Side-chain replacements in a nanobody against a Bacteroidota tetratricopeptide repeat protein

The target, a tetratricopeptide repeat protein from Bacteroidota, or possibly one domain of it: MKSSIQILALTALQLMFIHSFAQDWQYYDSLSVQNQLNNEWDAAIENAEKALQLVEEKFGVNDTTYANACYVLGLIYRKIGDYKLAKEYYSKTKVIRENLLGKENHSYAEICNGLALLN

The starting nanobody (VHH): EVQLVESGGGLVQPGGSLRLSCAASGVTSDIVLMGWFRQAPGKGREFVATHPGPNYGGRTNYADSVKGRFTISRDNAGNSVYLQMNSLRAEDTAVYYCLFVLYGSGGSIGYDYYWGQGTQVTVSS

The predicted pose of the binder on its target:
Amino acid sequence: MKSSIQILALTALQLMFIHSFAQDWQYYDSLSVQNQLNNEWDAAIENAEKALQLVEEKFGVNDTTYANACYVLGLIYRKIGDYKLAKEYYSKTKVIRENLLGKENHSYAEICNGLALLN
Amino acid sequence: EVQLVESGGGLVQPGGSLRLSCAASGVTSDIVLMGWFRQAPGKGREFVATHPGPNYGGRTNYADSVKGRFTISRDNAGNSVYLQMNSLRAEDTAVYYCLFVLYGSGGSIGYDYYWGQGTQVTVSS
């Protein structure tokens, strides 16, 4: 009797922990990609912003995964023609990639090219 | 180079079933998402179903028009994606395209989108 209650409590706690990490930012990242493919731009932004929030909570802002989430938002805003917001997100991406990866890294070169194309 | 080969289309009567397959070769980076889209004559390309890649969390997702009738799945390795289509209707007639969304290689960011050439599904009495 006692072990059945303890098993249920531990299983529920373990599922909550696993469910939280397994479904957080990647779930919303996948949904944002789906929205973009369907030209559902408001939903794409909403889901990409949620993914960015969860990435920040899990990894912090001084992290390449956070820079990736910023870049995704920059790409979305570029596609819908909001070049001011696209530039803001690309600039955040650039700073983080420079600090963590350096100026000779391919990913840094990629975002520098993206910023140049916006100007 | 990533290449996608679709198969399984054909002519079927209303209420029938078909199973579409899409096999990817040349994949060298993580698959973020796999999916099926369709295009009926004179219309734009429409979302049907998606499945997360093997290393990604999330759920399968379906267009409202196919929920409960279509099932997306993948093989264990994640290089093939399938669409089981049951209870087919005339409005399901379209060219069906598979899609693989890959994470950029070498640690770079962004997504690369790869489309199949399409397979025709025709639902007609």

The site was mostly helical, spanning target residues W25 to E40, N68 to K79, and a patch around R97 and H106 to E110. Residues are numbered sequentially along each chain, without an antibody numbering scheme. All structures and binding effects here came from computation, and none was measured.

At the start, the binder's L33, V101 and Y111 gathered around target V33, while its F37, L99 and Y113 lay against target L37. Binder T50 and N61 hydrogen-bonded to target Q34, and binder Y111 to target D29. Each trial altered the running best, initially this design, and was compared with it.

Trial 1 combined G57->Y in CDR2 with I109->Q in CDR3, and the predicted effect was negative. G57 had grazed target Q26, Y27 and S30, and I109 had rested against target Y71. The variant could not be placed reliably, so its contacts were unknown. Crowding by the tyrosine or the added polarity of glutamine could have been responsible.

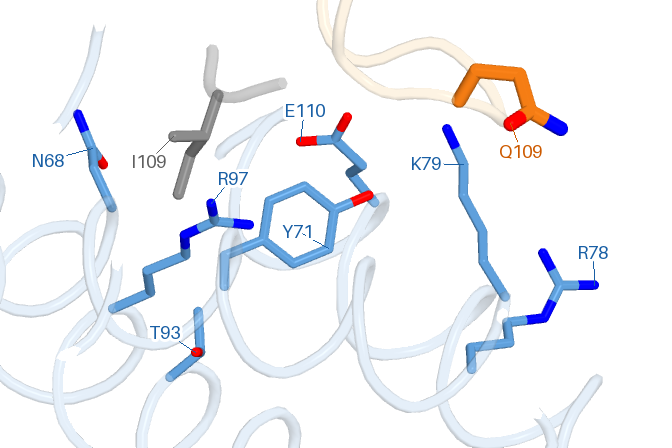
I109->Q near target N68, Y71 and R97, overlaid on the earlier pose, with the old side chain gray, the new one orange and target residues blue. The close-ups each come from a single predicted structure, whose polar contacts are dashed; some don't hold up in repeat predictions, and the text doesn't count them.

In trial 2, the CDR3 replacements S108->Y and Y113->A came out behind in the prediction. S108 had sat at the edge of target S107 and E110, and Y113 had covered part of target L37. Alanine offers a leucine much less surface than tyrosine does, but with no dependable pose, neither replacement could be singled out.

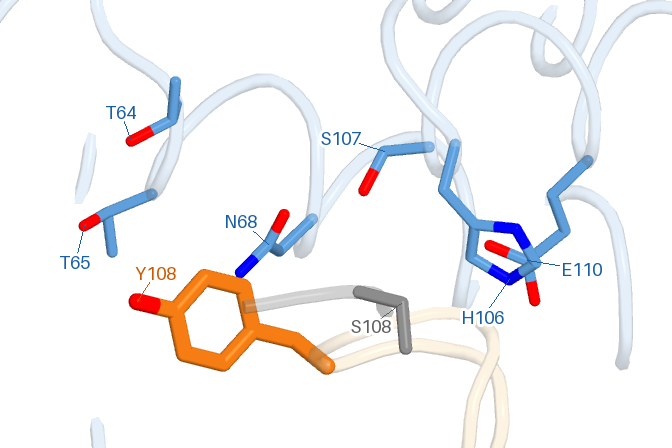
S108->Y near target H106, S107 and E110, overlaid on the earlier pose.

Trial 3 paired T50->H in CDR2 with Y111->N in CDR3, and computed binding went down. T50 had hydrogen-bonded to target Q34. Y111 had used both parts of its side chain, the hydroxyl for target D29 and the ring for target V33 and V72. The new arrangement was uncertain, though asparagine is probably too short for both jobs, and histidine may have crowded Q34.

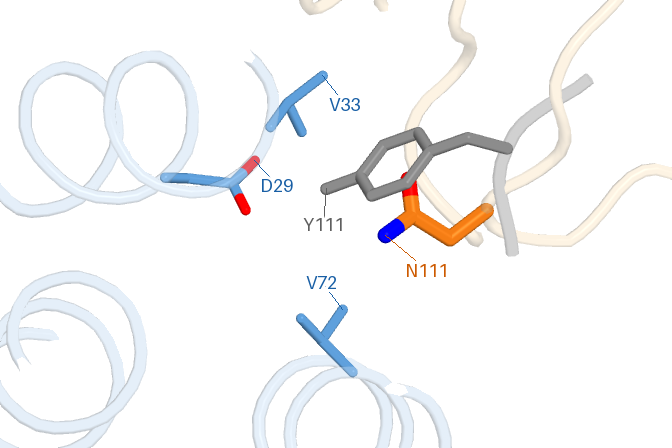
Y111->N with target D29, V33 and V72.

Trial 4 made S108->Y alone, and predicted affinity decreased. Again no trustworthy pose emerged, so this replacement was enough to unsettle the model without Y113->A. A rigid aromatic ring may fit poorly where serine had only skimmed target S107 and E110.

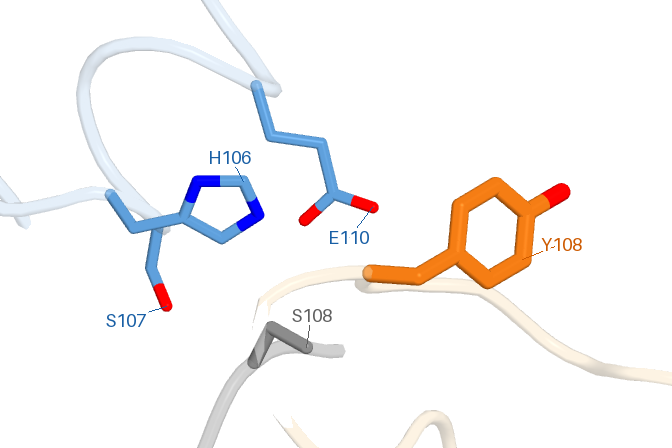
S108->Y beside target H106, S107 and E110, overlaid on the earlier pose.

R59->E in CDR2, trial 5, was predicted to destabilize the complex. The arginine had lain against target Y27, and its long, positively charged side chain suits an aromatic face. Glutamate is shorter and negative, which may explain the result, although the variant's position on the target was unresolved. The starting design was still the running best.

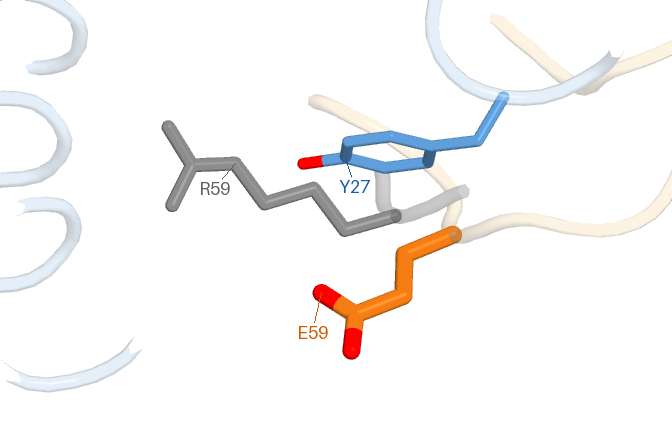
R59->E with target Y27.

With Y103->R in CDR3, trial 6, predicted affinity increased greatly. The tyrosine had made only glancing contact with target N68. Arginine lay against target W25 and formed a salt bridge with target D29, a sensible pairing because its flat, charged tip can meet both an aromatic ring and a carboxylate. Elsewhere, binder V32 settled against target S30, and backbone hydrogen bonds appeared between those residues and between binder I109 and target E110. This became the running best.

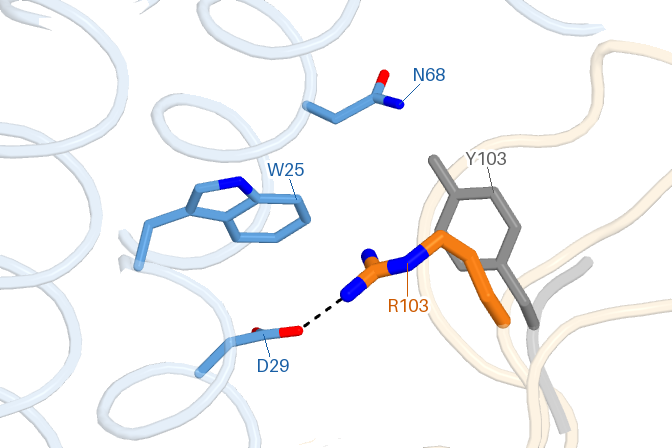
Y103->R with target W25, D29 and N68.

Trial 7 introduced I109->Y, and computed binding went down. Isoleucine had been touching target N68, Y71 and I111. Tyrosine kept N68 and the backbone hydrogen bond to target E110 but lost the others. The ring was perhaps too bulky to sit in the same space, and I109 stayed.

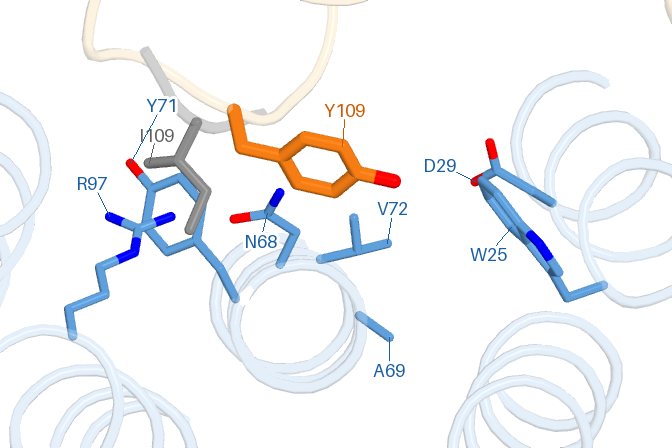
I109->Y with target N68, Y71, V72 and R97.

Trial 8 brought together N55->L in CDR2 and R103->K, and the predicted effect was strongly negative. Binder position 55 remained only marginally in contact with target Q26. Lysine preserved the salt bridge to target D29 but no longer lay against target W25. This suggested that charge alone was not enough at 103, although a cost from the leucine could not be excluded.

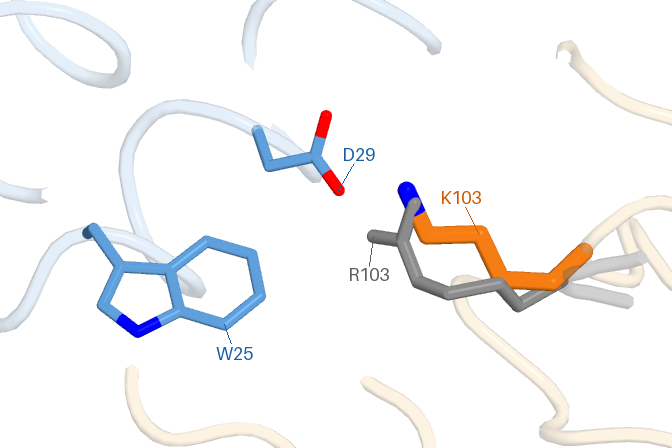
R103->K with target W25 and D29.

In trial 9, V32->L in CDR1 together with I109->N came out far behind in the prediction. Valine had fitted against target S30 and V33, with a backbone hydrogen bond to S30, whereas leucine merely brushed target D29 and S30. N109 kept target N68 and Y71 and reached R97, but lost I111 and the backbone bond to E110. Side-chain changes can thus disturb backbone bonds, though the cost could not be divided between the two sites.

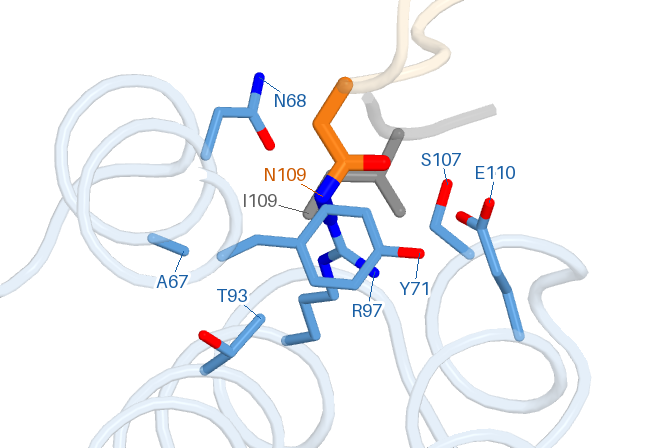
I109->N with target N68, Y71, R97 and E110.

Trial 10 combined R103->S with S108->Y, and computed binding went down sharply. R103 had engaged target W25 and D29, and S108 had by now acquired a hydrogen bond to target E110. The variant had no credible placement. Serine lacks arginine's reach and charge, and tyrosine at 108 had already fared poorly alone, so both may have contributed.

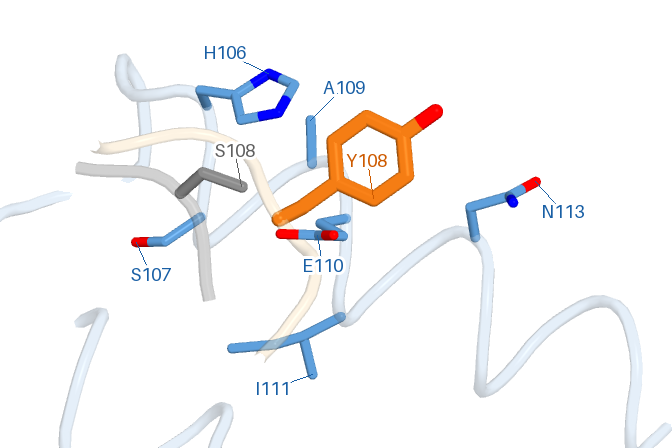
S108->Y near target S107, E110 and I111, overlaid on the earlier pose.

The neighboring replacements S108->R and I109->P, trial 11, were predicted to stabilize the complex. R108 lay along target E110 and formed a salt bridge in place of serine's hydrogen bond. P109 kept target N68, Y71 and I111 and added S107, but lost the backbone bond to E110, as might be expected of a residue with no amide hydrogen. Binder V32 also lost touch with target V33. Charge pairing or a stiffer loop may have outweighed these losses, and both replacements entered the running best.

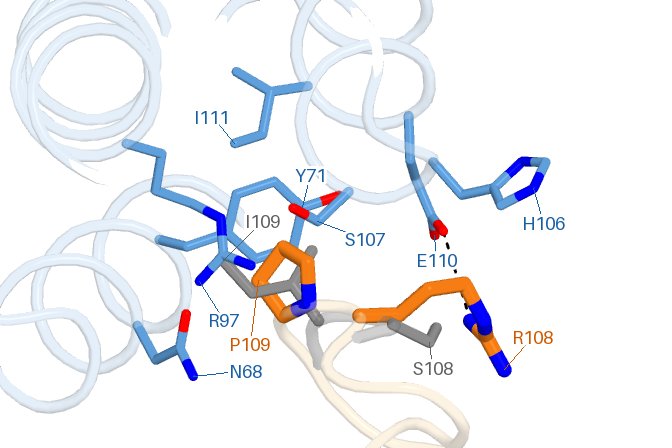
S108->R and I109->P with target N68, Y71, S107, E110 and I111.

Trial 12 made L33->V in CDR1, and predicted affinity increased. The shorter side chain retained target V33 and Q34 and added S30. Binder F47 gained contact with target L37 as binder Y113 lost it. Binder R59 exchanged a hydrogen bond to target Y27 for a backbone bond to target Q34, while binder N61 eased away from Q34. Valine seemed to let the binder seat differently along the helix, and it was carried forward.

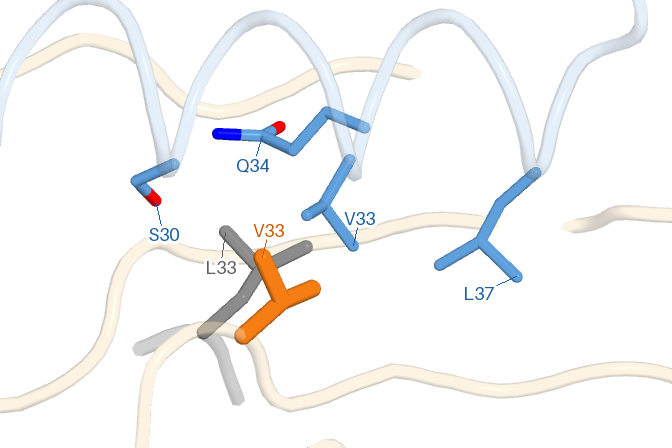
L33->V with target S30, V33, Q34 and L37.

For trial 13, T50->A with P109->G, the predicted effect was positive. Alanine still touched target Q34 without threonine's hydrogen bond, and binder N61 gained close contact and a backbone bond with Q34, plus a hydrogen bond to target N38. Glycine gave up proline's contacts, including target Y71 and I111, but restored the backbone bond to target E110. Binder G107 lost a backbone bond to target R97. Smaller residues may have made room for better backbone contacts, though neither was tested alone. Both joined the running best.

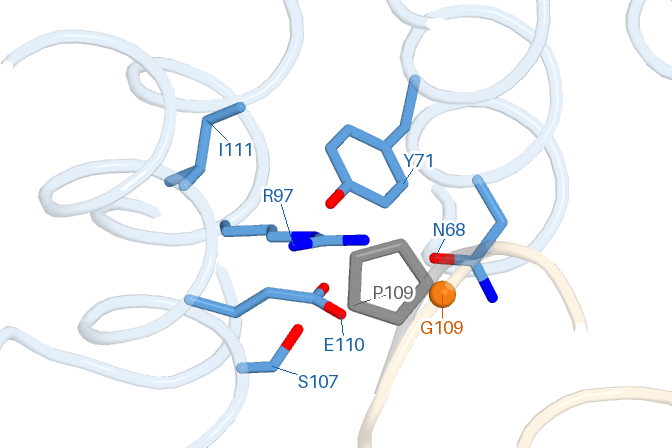
P109->G with target N68, Y71, S107, E110 and I111.

Trial 14 was P52->E in CDR2, and computed binding went down steeply. Both side chains had only slight contact with target S30 and Q34, yet the whole binder shifted. Its V32 lost the backbone bond to target S30, its V33 lost contact with S30, and its Y62 lost a backbone bond to target N38. Proline had probably mattered by holding the loop in shape.

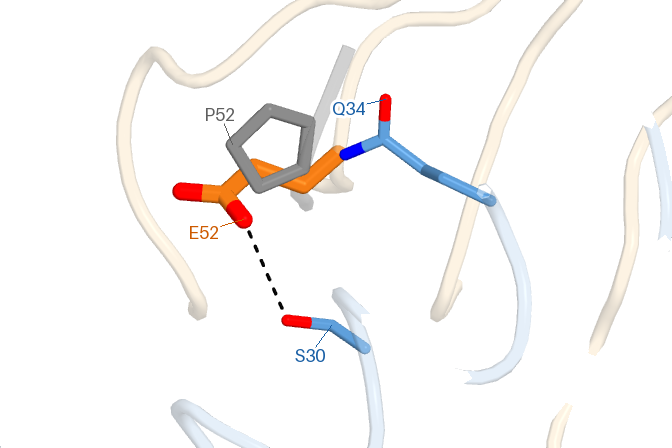
P52->E with target S30 and Q34.

L99->Q in CDR3, trial 15, left predicted affinity essentially unchanged. Leucine had pressed against target L37, and glutamine hardly reached it. The contact appeared dispensable, perhaps because binder F37 and F47 also covered L37. The running best kept L99.

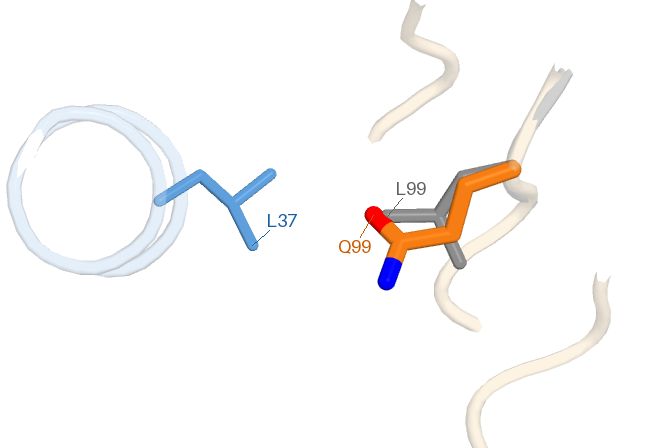
L99->Q with target L37.

In trial 16, A50->I was predicted to destabilize the complex greatly. Isoleucine touched target L37 as well as Q34, and binder Y113 regained L37. However, binder V33 lost target S30, binder F47 lost L37, and binder R59 lost its backbone bond to Q34. The larger, branched side chain apparently gained its contact by displacing its neighbors.

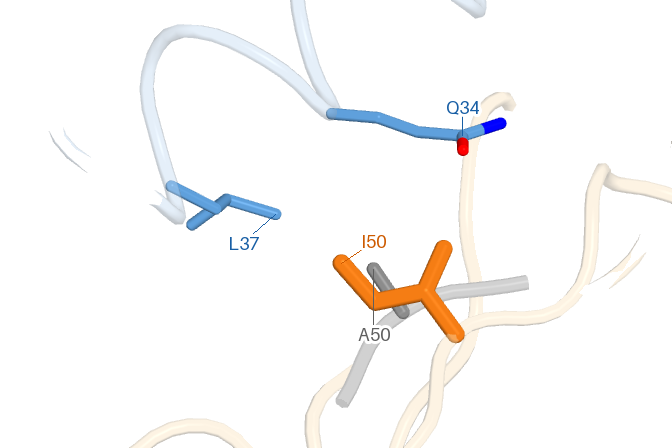
A50->I with target Q34 and L37.

Trial 17 joined G58->V in CDR2 to Y113->P, and the variant came out far behind in the prediction. G58 had been only faintly in touch with target Y27, and Y113 with target L37 and K79, so the old contacts explained little, and the new pose was too uncertain to read. Removing a glycine or adding a proline restricts the backbone, and either could have distorted a loop.

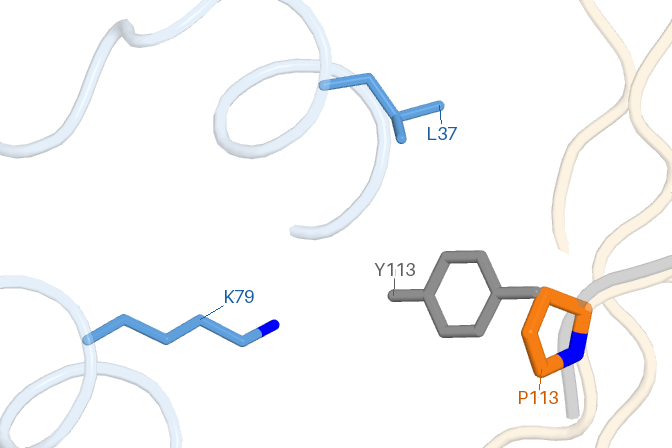
Y113->P near target L37 and K79, overlaid on the earlier pose.

With A50->N in trial 18, predicted affinity decreased. Asparagine hydrogen-bonded to the side chain and backbone of target Q34, while binder V32 gained target V33 and binder V33 gained target L37. But binder N61 lost its close contact and backbone bond with Q34, and binder V33 again lost target S30. As with isoleucine, added size seemed to cost more nearby than it earned locally, so A50 stayed.

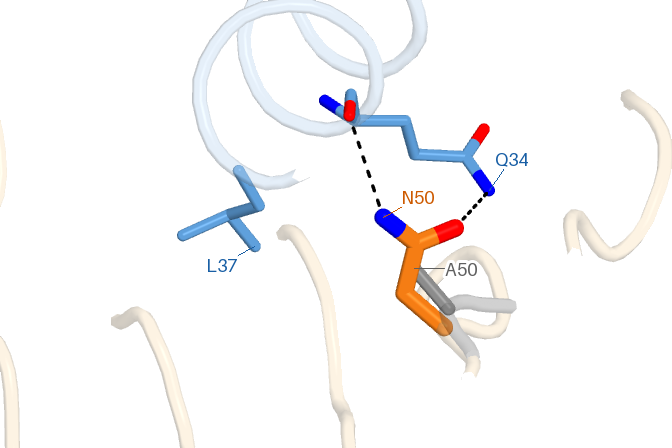
A50->N with target Q34 and L37.

The best design overall was that of trial 13, carrying L33->V, T50->A, Y103->R, S108->R and I109->G. It came out far ahead of the start in the prediction, with a confidently modelled interface.

Its sequence: EVQLVESGGGLVQPGGSLRLSCAASGVTSDIVVMGWFRQAPGKGREFVAAHPGPNYGGRTNYADSVKGRFTISRDNAGNSVYLQMNSLRAEDTAVYYCLFVLRGSGGRGGYDYYWGQGTQVTVSS

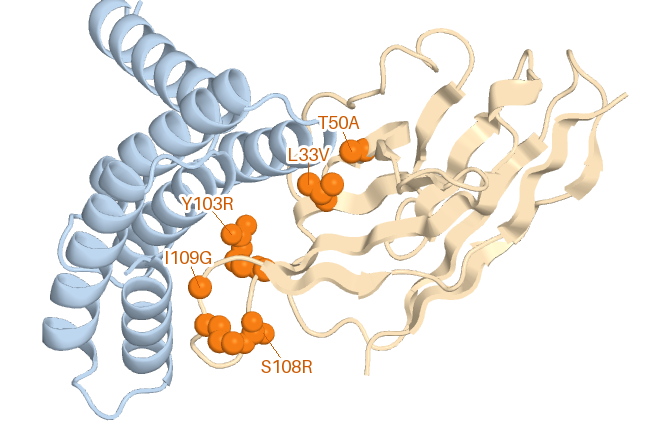
The final complex, with the target pale blue, the binder pale orange and the side chains that differ from the start as orange spheres.

Against this target, the predictions most clearly favor arginine at binder position 103, where it meets both target W25 and D29. Variants with lysine or serine there fell far behind, though each carried a second replacement. Binder Y111 also engages D29 and covers target V33 and V72, so its combination of ring and hydroxyl looks worth keeping.

Along target S30 to N38, the predictions favor compact side chains: valine at binder 32 and 33, and alanine rather than isoleucine or asparagine at 50. These appear to leave room for the backbone hydrogen bonds that binder V32, R59, N61 and Y62 make with the target. Binder F37 and F47 give target L37 aromatic cover, while binder 99 tolerates glutamine.

Near target E110, the favored designs have arginine at binder 108 and proline or glycine at 109. These were introduced only in paired replacements, and the final model keeps R108 against E110 without the salt bridge. The predictions argue against tyrosine at 108 or 109, glutamate at 52 or 59, and side chains that gain a contact of their own by displacing their neighbors.